The target was a DinB-like domain-containing protein from the Bacteroidota/Chlorobiota group.

Target sequence: MRTIPKADPSEIAPFYHGYLQMITEPDVMQALHSRLSAVLTLWGTLPPAKHDHAYADGKWTVKEVLGHIIDTERVMAYRALAFGRGETQPLPGFNENDYVKNALFQRRTLPDLLAEFEMVRKSSILLFANMSDEKLACQGIASGSPVTVRALASVILGHELHHSRILQERYL

Starting nanobody, numbered sequentially rather than by an antibody scheme: QVQLVESGGGLVQAGGSLRLSCAASGSISLMDRAGWYRQAPGKQRELVAAILGDSNAYYADSVKGRFTLSRDNAKNTVYLQMNSLKPEDTAVYYCNVGEDRSYWGQGTQVTVSS

Folding the sequences together gives this model.
């Protein structure tokens, strides 16, 4: 499996640097792989009473947060695919609140969502693992700012790390 | 629909202070990722400060040590405390929230006179 270093801060808008700061691993590809098991363990051992829990009114439930992690990984992976394949058009942002509202995650079980997370993460790993250094350095415009394909891998990792930390700190 | 309302802008003498507020209506899950941008006339919009959760904050070099970003989760509000203001801080300041920079406020004018 090829290695991918954590993105340099210059590879993504400063607004997203908090996700880079979540990453302590030198190899993002190894971390994406190891985080699969960590997510399945952390989220998969939650008692059933927690699955529809929100820590305050108006906050997402545990299932909604996981669904959001999955949605975000798909969006970032699509951006990586598009820019790595030579897309020159700017790609739009997405409204995560609207996605969560329209996804109807309350109708799904946490184990079902975890099965989807696993499949999406494995797909992301294969996408990045088969990119050359030249393709990883490709830059595009997403949600109004420049980003490299390599930086999107770091965002996927850091975003999941962030939400897993929030789960532990606020939902448990 | 989520809406952001900025307040706290205005005219201030150099060396003064202002506190900007950005309150979100609607879903409150979005305030976990927030930032303040500014745009001076003829310039591109630039990130001034950003926060992720409780601990990860970014500040532009031009404002480090003078500006402090904070969040009040109970009020679904993000603040920018701006101290030791300079004429070059004059700009429209925009609040931005959401993990893909999805939601923007309408902006609040800050004018620092010499």
């Amino acid at each position: 499996m090829r290695t991918i270093p954590k993105a340099d801060p210059s590879e993504i808008a400063p607004f997203y640097h908090g996700y880079l700061q979540m990453i302590t691993e030198p190899d993002v590809m190894q971390a994406l792989h190891s985080r699969l098991s960590a997510v399945l363990t952390l989220w998969g051992t939650l008692p059933p009473a927690k699955h529809d829990h929100a820590y305050a009114d108006g906050k997402w439930t545990v299932k909604e947060v996981l669904g959001h992690i999955i949605d975000t990984e798909r969006v970032m992976a699509y951006r990586a695919l598009a820019f790595g394949r030579g897309e020159t058009q700017p790609l739009p942002g997405f409204n995560e609140n609207d996605y969560v509202k329209n996804a109807l995650f309350q109708r799904r079980t946490l184990p079902d969502l975890l099965a989807e997370f696993e499949m999406v993460r494995k797909s992301s790993i294969l996408l990045f693992a088969n990119m050359s250094d030249e393709k990883l350095a490709c830059q595009g415009i997403a949600s109004g700012s420049p980003v490299t394909v390599r930086a999107l891998a770091s965002v996927i990792l850091g975003h999941e790390l962030h939400h897993s930390r929030i789960l532990q700190e606020r939902y448990l | 629909q989520v809406q952001l309302v900025e307040s706290g802008g205005g005219l201030v003498q150099a060396g003064g202070s202002l506190r900007l507020s950005c309150a979100a209506s609607g879903s409150i899950s979005l305030m976990d990722r927030a930032g303040w941008y500014r745009q001076a006339p003829g310039k591109q919009r630039e990130l001034v400060a950003a926060i992720l959760g409780d601990s990860n904050a970014y500040y532009a070099d031009s404002v480090k040590g003078r500006f402090t970003l904070s969040r009040d989760n109970a009020k679904n509000t993000v603040y920018l405390q701006m101290n030791s203001l300079k004429p070059e801080d004059t700009a429209v300041y925009y609040c931005n929230v959401g993990e893909d920079r999805s939601y923007w406020g309408q902006g609040t004018q800050v004018t620092v006179s010499s």

Every structure and binding effect described here was computed, not measured.

## Mutant 1: positions 99 and 101

The binder with p.Glu99Ser and p.Arg101Gly, both in CDR3, was predicted to bind more avidly than the starting design. Glu99 had hydrogen-bonded to target His68, His159 and His163; the shorter serine kept His68 and added a side-chain bond to target Glu96. Arg101 had rested against target Phe15 and Tyr16, which glycine only grazed. Removing an acid near Glu96 or relieving crowding may have helped. Both substitutions were kept, making this the reference.

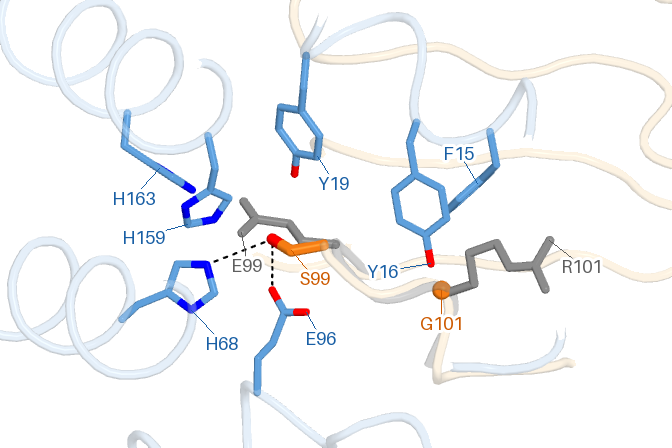
p.Glu99Ser and p.Arg101Gly near target Phe15, Tyr16, His68 and Glu96, with old side chains gray, new ones orange and target residues blue. In every panel, a dashed line is a polar contact in that particular model; the text follows the consensus of the predictions, so the two can differ.

## Mutant 2: positions 33, 58, 99 and 100

Predicted status of p.Arg33Met, p.Tyr58Val, p.Ser99Tyr and p.Asp100Met: affinity greatly diminished versus the reference, with no reliable complex. Asp100 had formed a salt bridge with target Arg79, which methionine could not do, and tyrosine was possibly too bulky for the niche around Ser99. Neither explanation was tested alone.

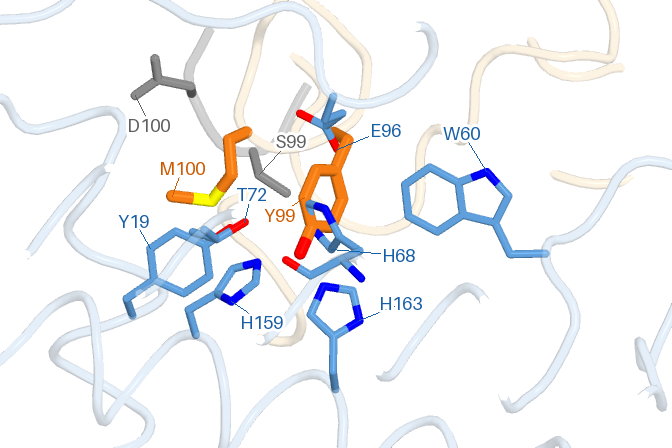
p.Asp100Met and p.Ser99Tyr, laid onto the reference pose, near target Tyr19, His68 and Glu96.

## Mutant 3: positions 29 and 55

Together, p.Ser29Pro and p.Ser55Asp rendered the binder much less potent in the prediction. In CDR1, proline still lay against target Trp60 but could not donate serine's hydrogen bond to its backbone. Binder Asp32 also lost its bond to target His162, so the stiffer loop may have shifted. Position 55 in CDR2 made no stable contact either way.

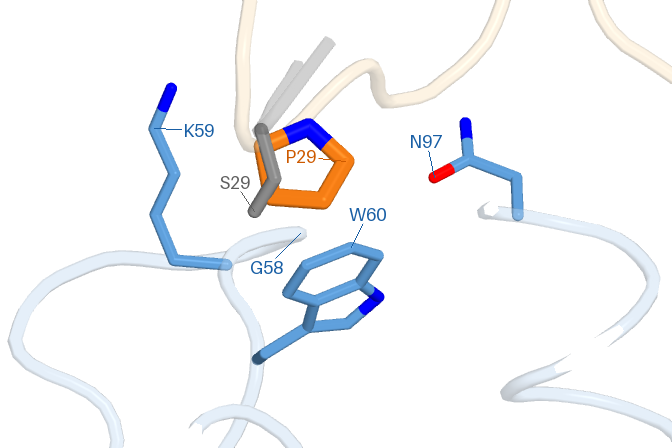
p.Ser29Pro near target Lys59, Trp60 and Asn97.

## Mutant 4: positions 32, 52, 101 and 103

The model suggested that p.Asp32Asn, p.Leu52Gly, p.Gly101Ile and p.Tyr103Phe left affinity far lower than before, and it could not place the binder confidently. Leu52 in CDR2 had covered target Gly18, Tyr19 and His162, so glycine probably left a gap. The set also removed the charge of Asp32 and the hydroxyl of Tyr103, and added bulk at 101.

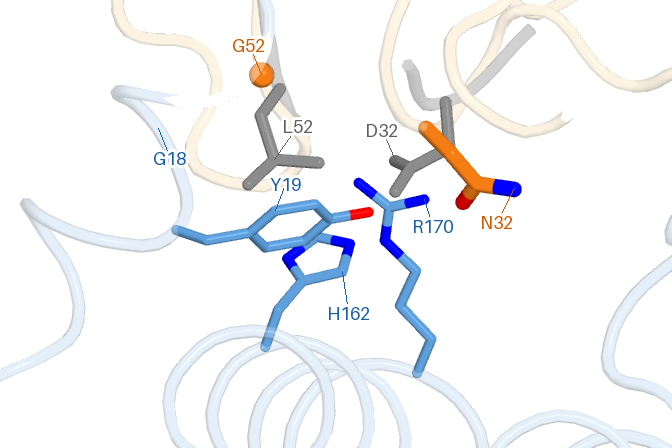
p.Asp32Asn and p.Leu52Gly, laid onto the reference pose, near target Gly18, Tyr19 and His162.

## Mutant 5: positions 33 and 99

The binder with p.Arg33Tyr and p.Ser99Asn was expected to bind less avidly than the reference. Arg33 in CDR1 had lain across target Phe15, Tyr16 and Tyr19, whereas the rigid tyrosine met only Phe15. Asn99 reached target Thr72 but lacked serine's side-chain bonds to His68 and Glu96. Either loss could have contributed.

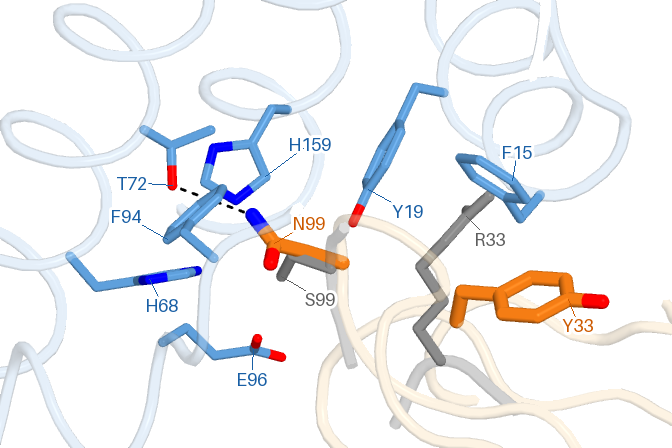
p.Ser99Asn and p.Arg33Tyr near target Phe15, His68, Thr72 and Glu96.

## Mutant 6: positions 28 and 103

Modelled status of p.Ile28Phe and p.Tyr103Asn: affinity diminished versus the reference. Phe28 in CDR1 exchanged isoleucine's contacts with target Lys59 for a main-chain bond to Gly58. In CDR3, Tyr103 had leaned on target Asn95 and bonded to the backbone of Glu96 and Asn97. Asparagine managed only a bond to Asn95, presumably for lack of reach.

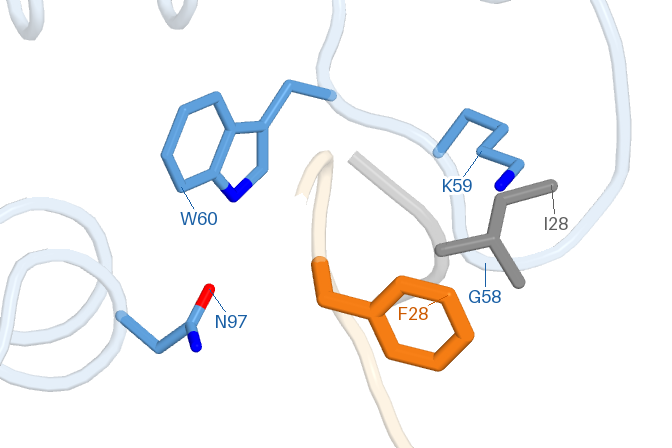
p.Ile28Phe near target Gly58, Lys59 and Trp60, with the reference laid onto the new pose.

## Mutant 7: positions 27, 28, 55 and 99

The combination of p.Ser27Gln, p.Ile28Gln, p.Ser55Tyr and p.Ser99Lys rendered the binder far less potent by prediction, with no dependable binding mode. Ser27 had bonded to target Asn97, and Ser99 to His68 and Glu96. Longer side chains may have spoiled the spacing of these short polar links.

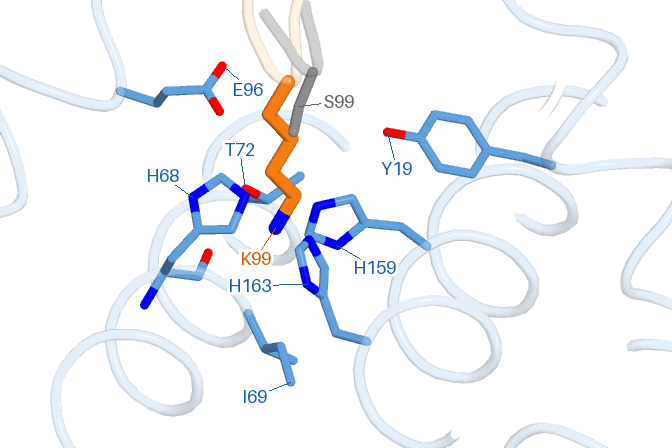
p.Ser99Lys, laid onto the reference pose, near target His68, Glu96, His159 and His163.

## Mutant 8: positions 30, 35, 98 and 101

The model suggested that p.Leu30Ile, p.Gly35Arg, p.Gly98Glu and p.Gly101Ser left affinity much lower, and the docking was uncertain. All three binder glycines had skimmed target Phe15, and Gly98 also lay near target Glu96. Large charged replacements at 35 and 98 plausibly crowded the ring, and Glu98 may have repelled Glu96.

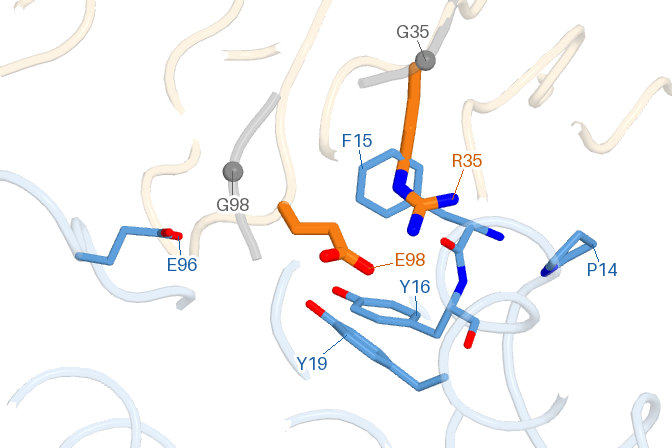
p.Gly98Glu and p.Gly35Arg, laid onto the reference pose, near target Phe15, Tyr16 and Glu96.

## Mutant 9: positions 30 and 33

The binder with p.Leu30Ile and p.Arg33Leu was predicted to bind far more avidly than the reference. Leu33 gave up arginine's bond to the backbone of target Phe15 but still fitted against Phe15, Tyr16 and Tyr19. It probably suited this aromatic patch by covering it without burying a charge. Ile30 lost leucine's contacts with target Glu96 and Asn97, and its share in the result was unknown. Both substitutions entered the new reference.

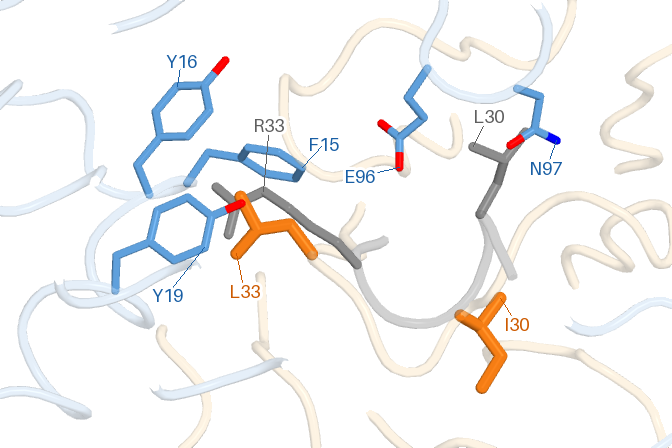
p.Arg33Leu and p.Leu30Ile near target Phe15, Tyr16, Tyr19 and Glu96.

## Mutant 10: positions 33, 56, 58 and 100

Computed status of p.Leu33Val, p.Asn56Tyr, p.Tyr58Leu and p.Asp100Glu: affinity sharply diminished, with no trustworthy complex. Valine may have been too short for the aromatic patch, and binder Tyr58 had been resting on target Pro14. Glutamate kept the charge of Asp100, but its extra length could have disturbed the links to target Arg79 and Phe94.

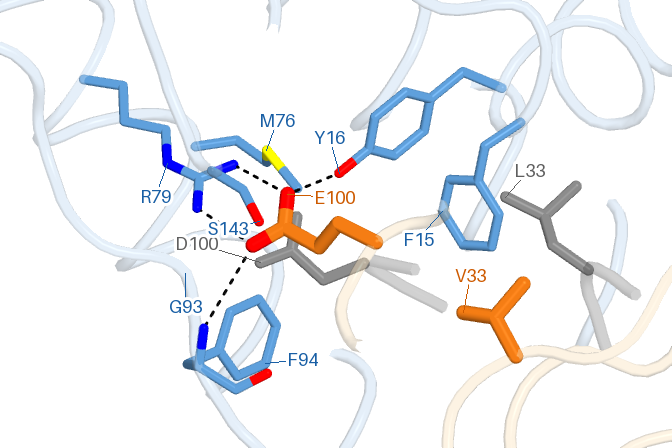
p.Asp100Glu and p.Leu33Val near target Phe15, Arg79 and Phe94.

## Mutant 11: positions 32 and 101

In the model, p.Asp32Glu and p.Gly101Pro rendered the binder much less potent and left its placement unresolved. Asp32 had bonded to target His162 while sitting close to the like-charged Glu96, and a longer acid might have worsened that repulsion. Proline could also have denied CDR3 a conformation that glycine allowed.

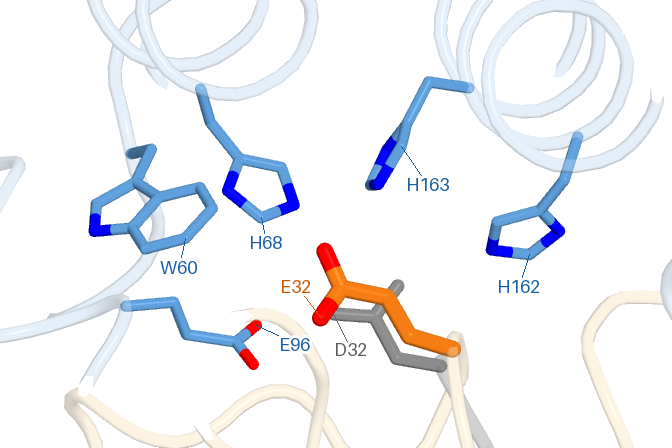
p.Asp32Glu, laid onto the reference pose, near target Glu96, His162 and His163.

## Mutant 12: positions 53 and 99

The model suggested that p.Gly53Ala and p.Ser99Lys left affinity far below the reference, without a credible pose. Ser99 had bonded to target His68, Glu96 and His159, a site probably too tight for lysine despite the nearby acid. Gly53 in CDR2 had only brushed target His162, though alanine might have strained the loop.

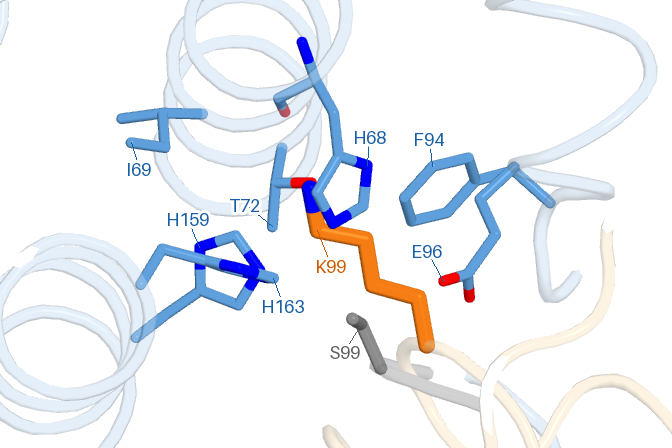
p.Ser99Lys, laid onto the reference pose, near target His68, Glu96 and His159.

## Mutant 13: positions 28, 56, 96 and 102

The binder with p.Ile28Val, p.Asn56Thr, p.Asn96Tyr and p.Ser102Pro was expected to bind far less avidly, and no convincing complex emerged. Binder Asn96 already touched target Phe15, perhaps leaving no room for tyrosine. Proline removed the bond from Ser102 to the backbone of target Phe94 and may have distorted CDR3.

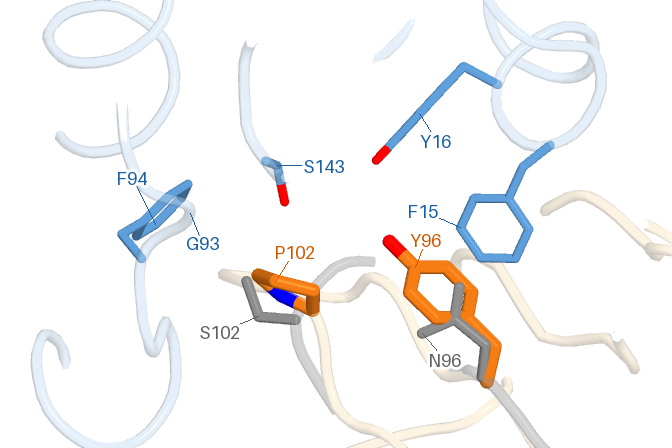
p.Ser102Pro and p.Asn96Tyr, laid onto the reference pose, near target Phe15, Gly93 and Phe94.

## Mutant 14: positions 28, 56, 57 and 102

Predicted status of p.Ile28Gly, p.Asn56Val, p.Ala57Ser and p.Ser102Leu: affinity improved over the reference. Leu102 traded serine's hydrogen bond for packing against target Gly93 and Asn95. Where Ile28 had made little contact, Gly28 bonded through its backbone to target Gly58 and Lys59, and binder Ser29 regained its hold on Trp60. A backbone bond to target Gln21 passed from position 56 to 57. Closer-fitting loops may explain the gain, though no substitution was isolated. All four were carried into the reference.

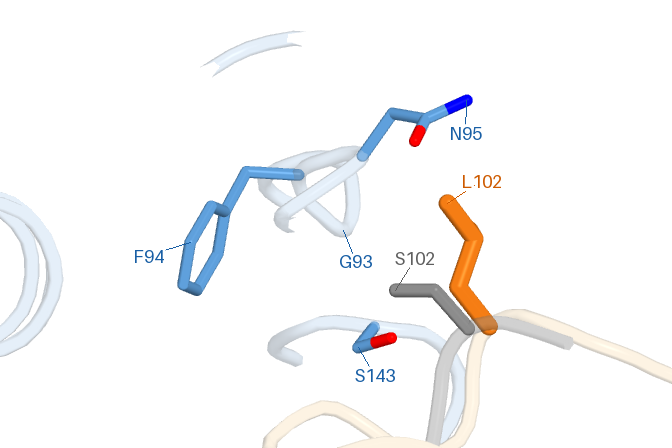
p.Ser102Leu near target Gly93, Phe94 and Asn95.

## Mutant 15: positions 53 and 102

By prediction, p.Gly53Pro and p.Leu102Ile rendered the binder far less potent. Both added contacts: Pro53 settled against target His162 and Ile166, and Ile102 additionally reached Phe94. However, CDR1 lost hydrogen bonds to target Lys59, Trp60 and Asn97, suggesting that the local gains came with a poorer overall fit.

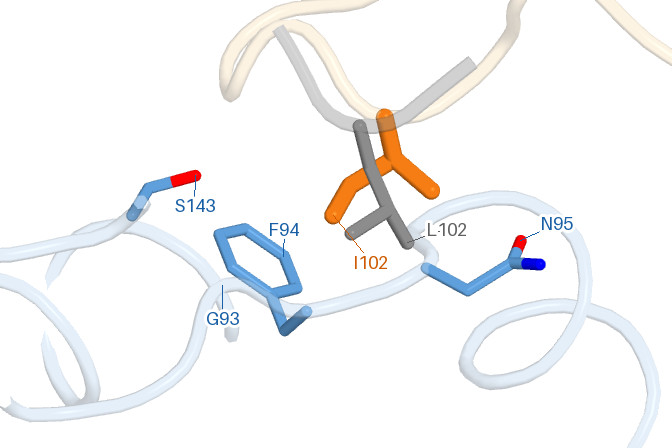
p.Leu102Ile near target Gly93, Phe94 and Asn95.

## Mutant 16: positions 29 and 101

The model suggested that p.Ser29Ala and p.Gly101Ile left affinity lower than before. Lacking the hydroxyl, Ala29 lost serine's hold on target Trp60. Gly101 had lain near target Phe15 and Tyr16, but isoleucine sat against Gly93, Phe94 and Asn95, while binder Leu102 moved to Phe15. The added bulk appeared to rearrange CDR3.

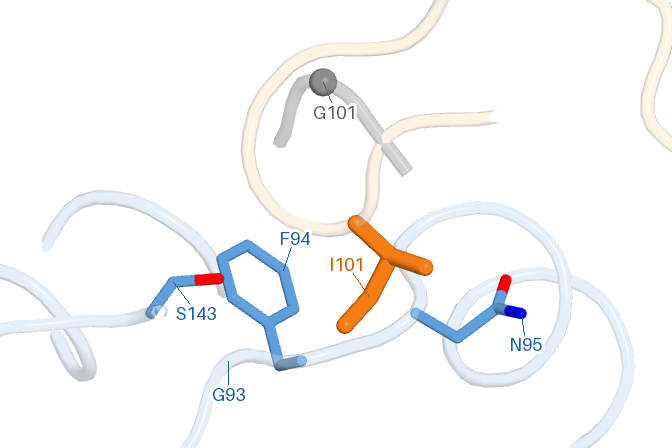
p.Gly101Ile near target Gly93, Phe94 and Asn95, with the reference laid onto the new pose.

## The final design

Mutant 14 was the best overall, with a confidently modelled interface and much stronger predicted binding than the start. It carried p.Ile28Gly, p.Leu30Ile, p.Arg33Leu, p.Asn56Val, p.Ala57Ser, p.Glu99Ser, p.Arg101Gly and p.Ser102Leu.

Final sequence: QVQLVESGGGLVQAGGSLRLSCAASGSGSIMDLAGWYRQAPGKQRELVAAILGDSVSYYADSVKGRFTLSRDNAKNTVYLQMNSLKPEDTAVYYCNVGSDGLYWGQGTQVTVSS

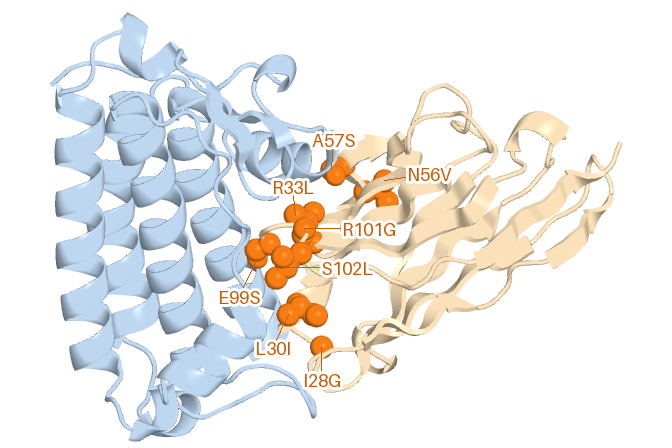
The final complex, with the target pale blue, the binder pale orange and side chains that differ from the start as orange spheres.

## What the predictions favored

Because substitutions always came in groups, each positional preference was an inference. The predictions favored nonpolar cover for the target's Pro14–Tyr19 patch, supplied by binder Leu33, Leu47, Leu52 and Tyr58. In CDR3 they favored a small polar Ser99 between target His68 and Glu96, Asp100 paired with Arg79, glycine at 101, and Leu102 and Tyr103 along the target's Gly93–Asn97 loop. In CDR1 they favored a flexible Gly28 and hydrogen-bonding Ser29 against target Gly58–Trp60, with Asp32 reaching His162.

Changes to avoid, on these predictions, were larger residues at binder positions 99 and 101, replacing Asp100 or the glycines at 35, 53 and 98, shrinking Leu52 or Tyr103, and putting proline at 29, 53, 101 or 102.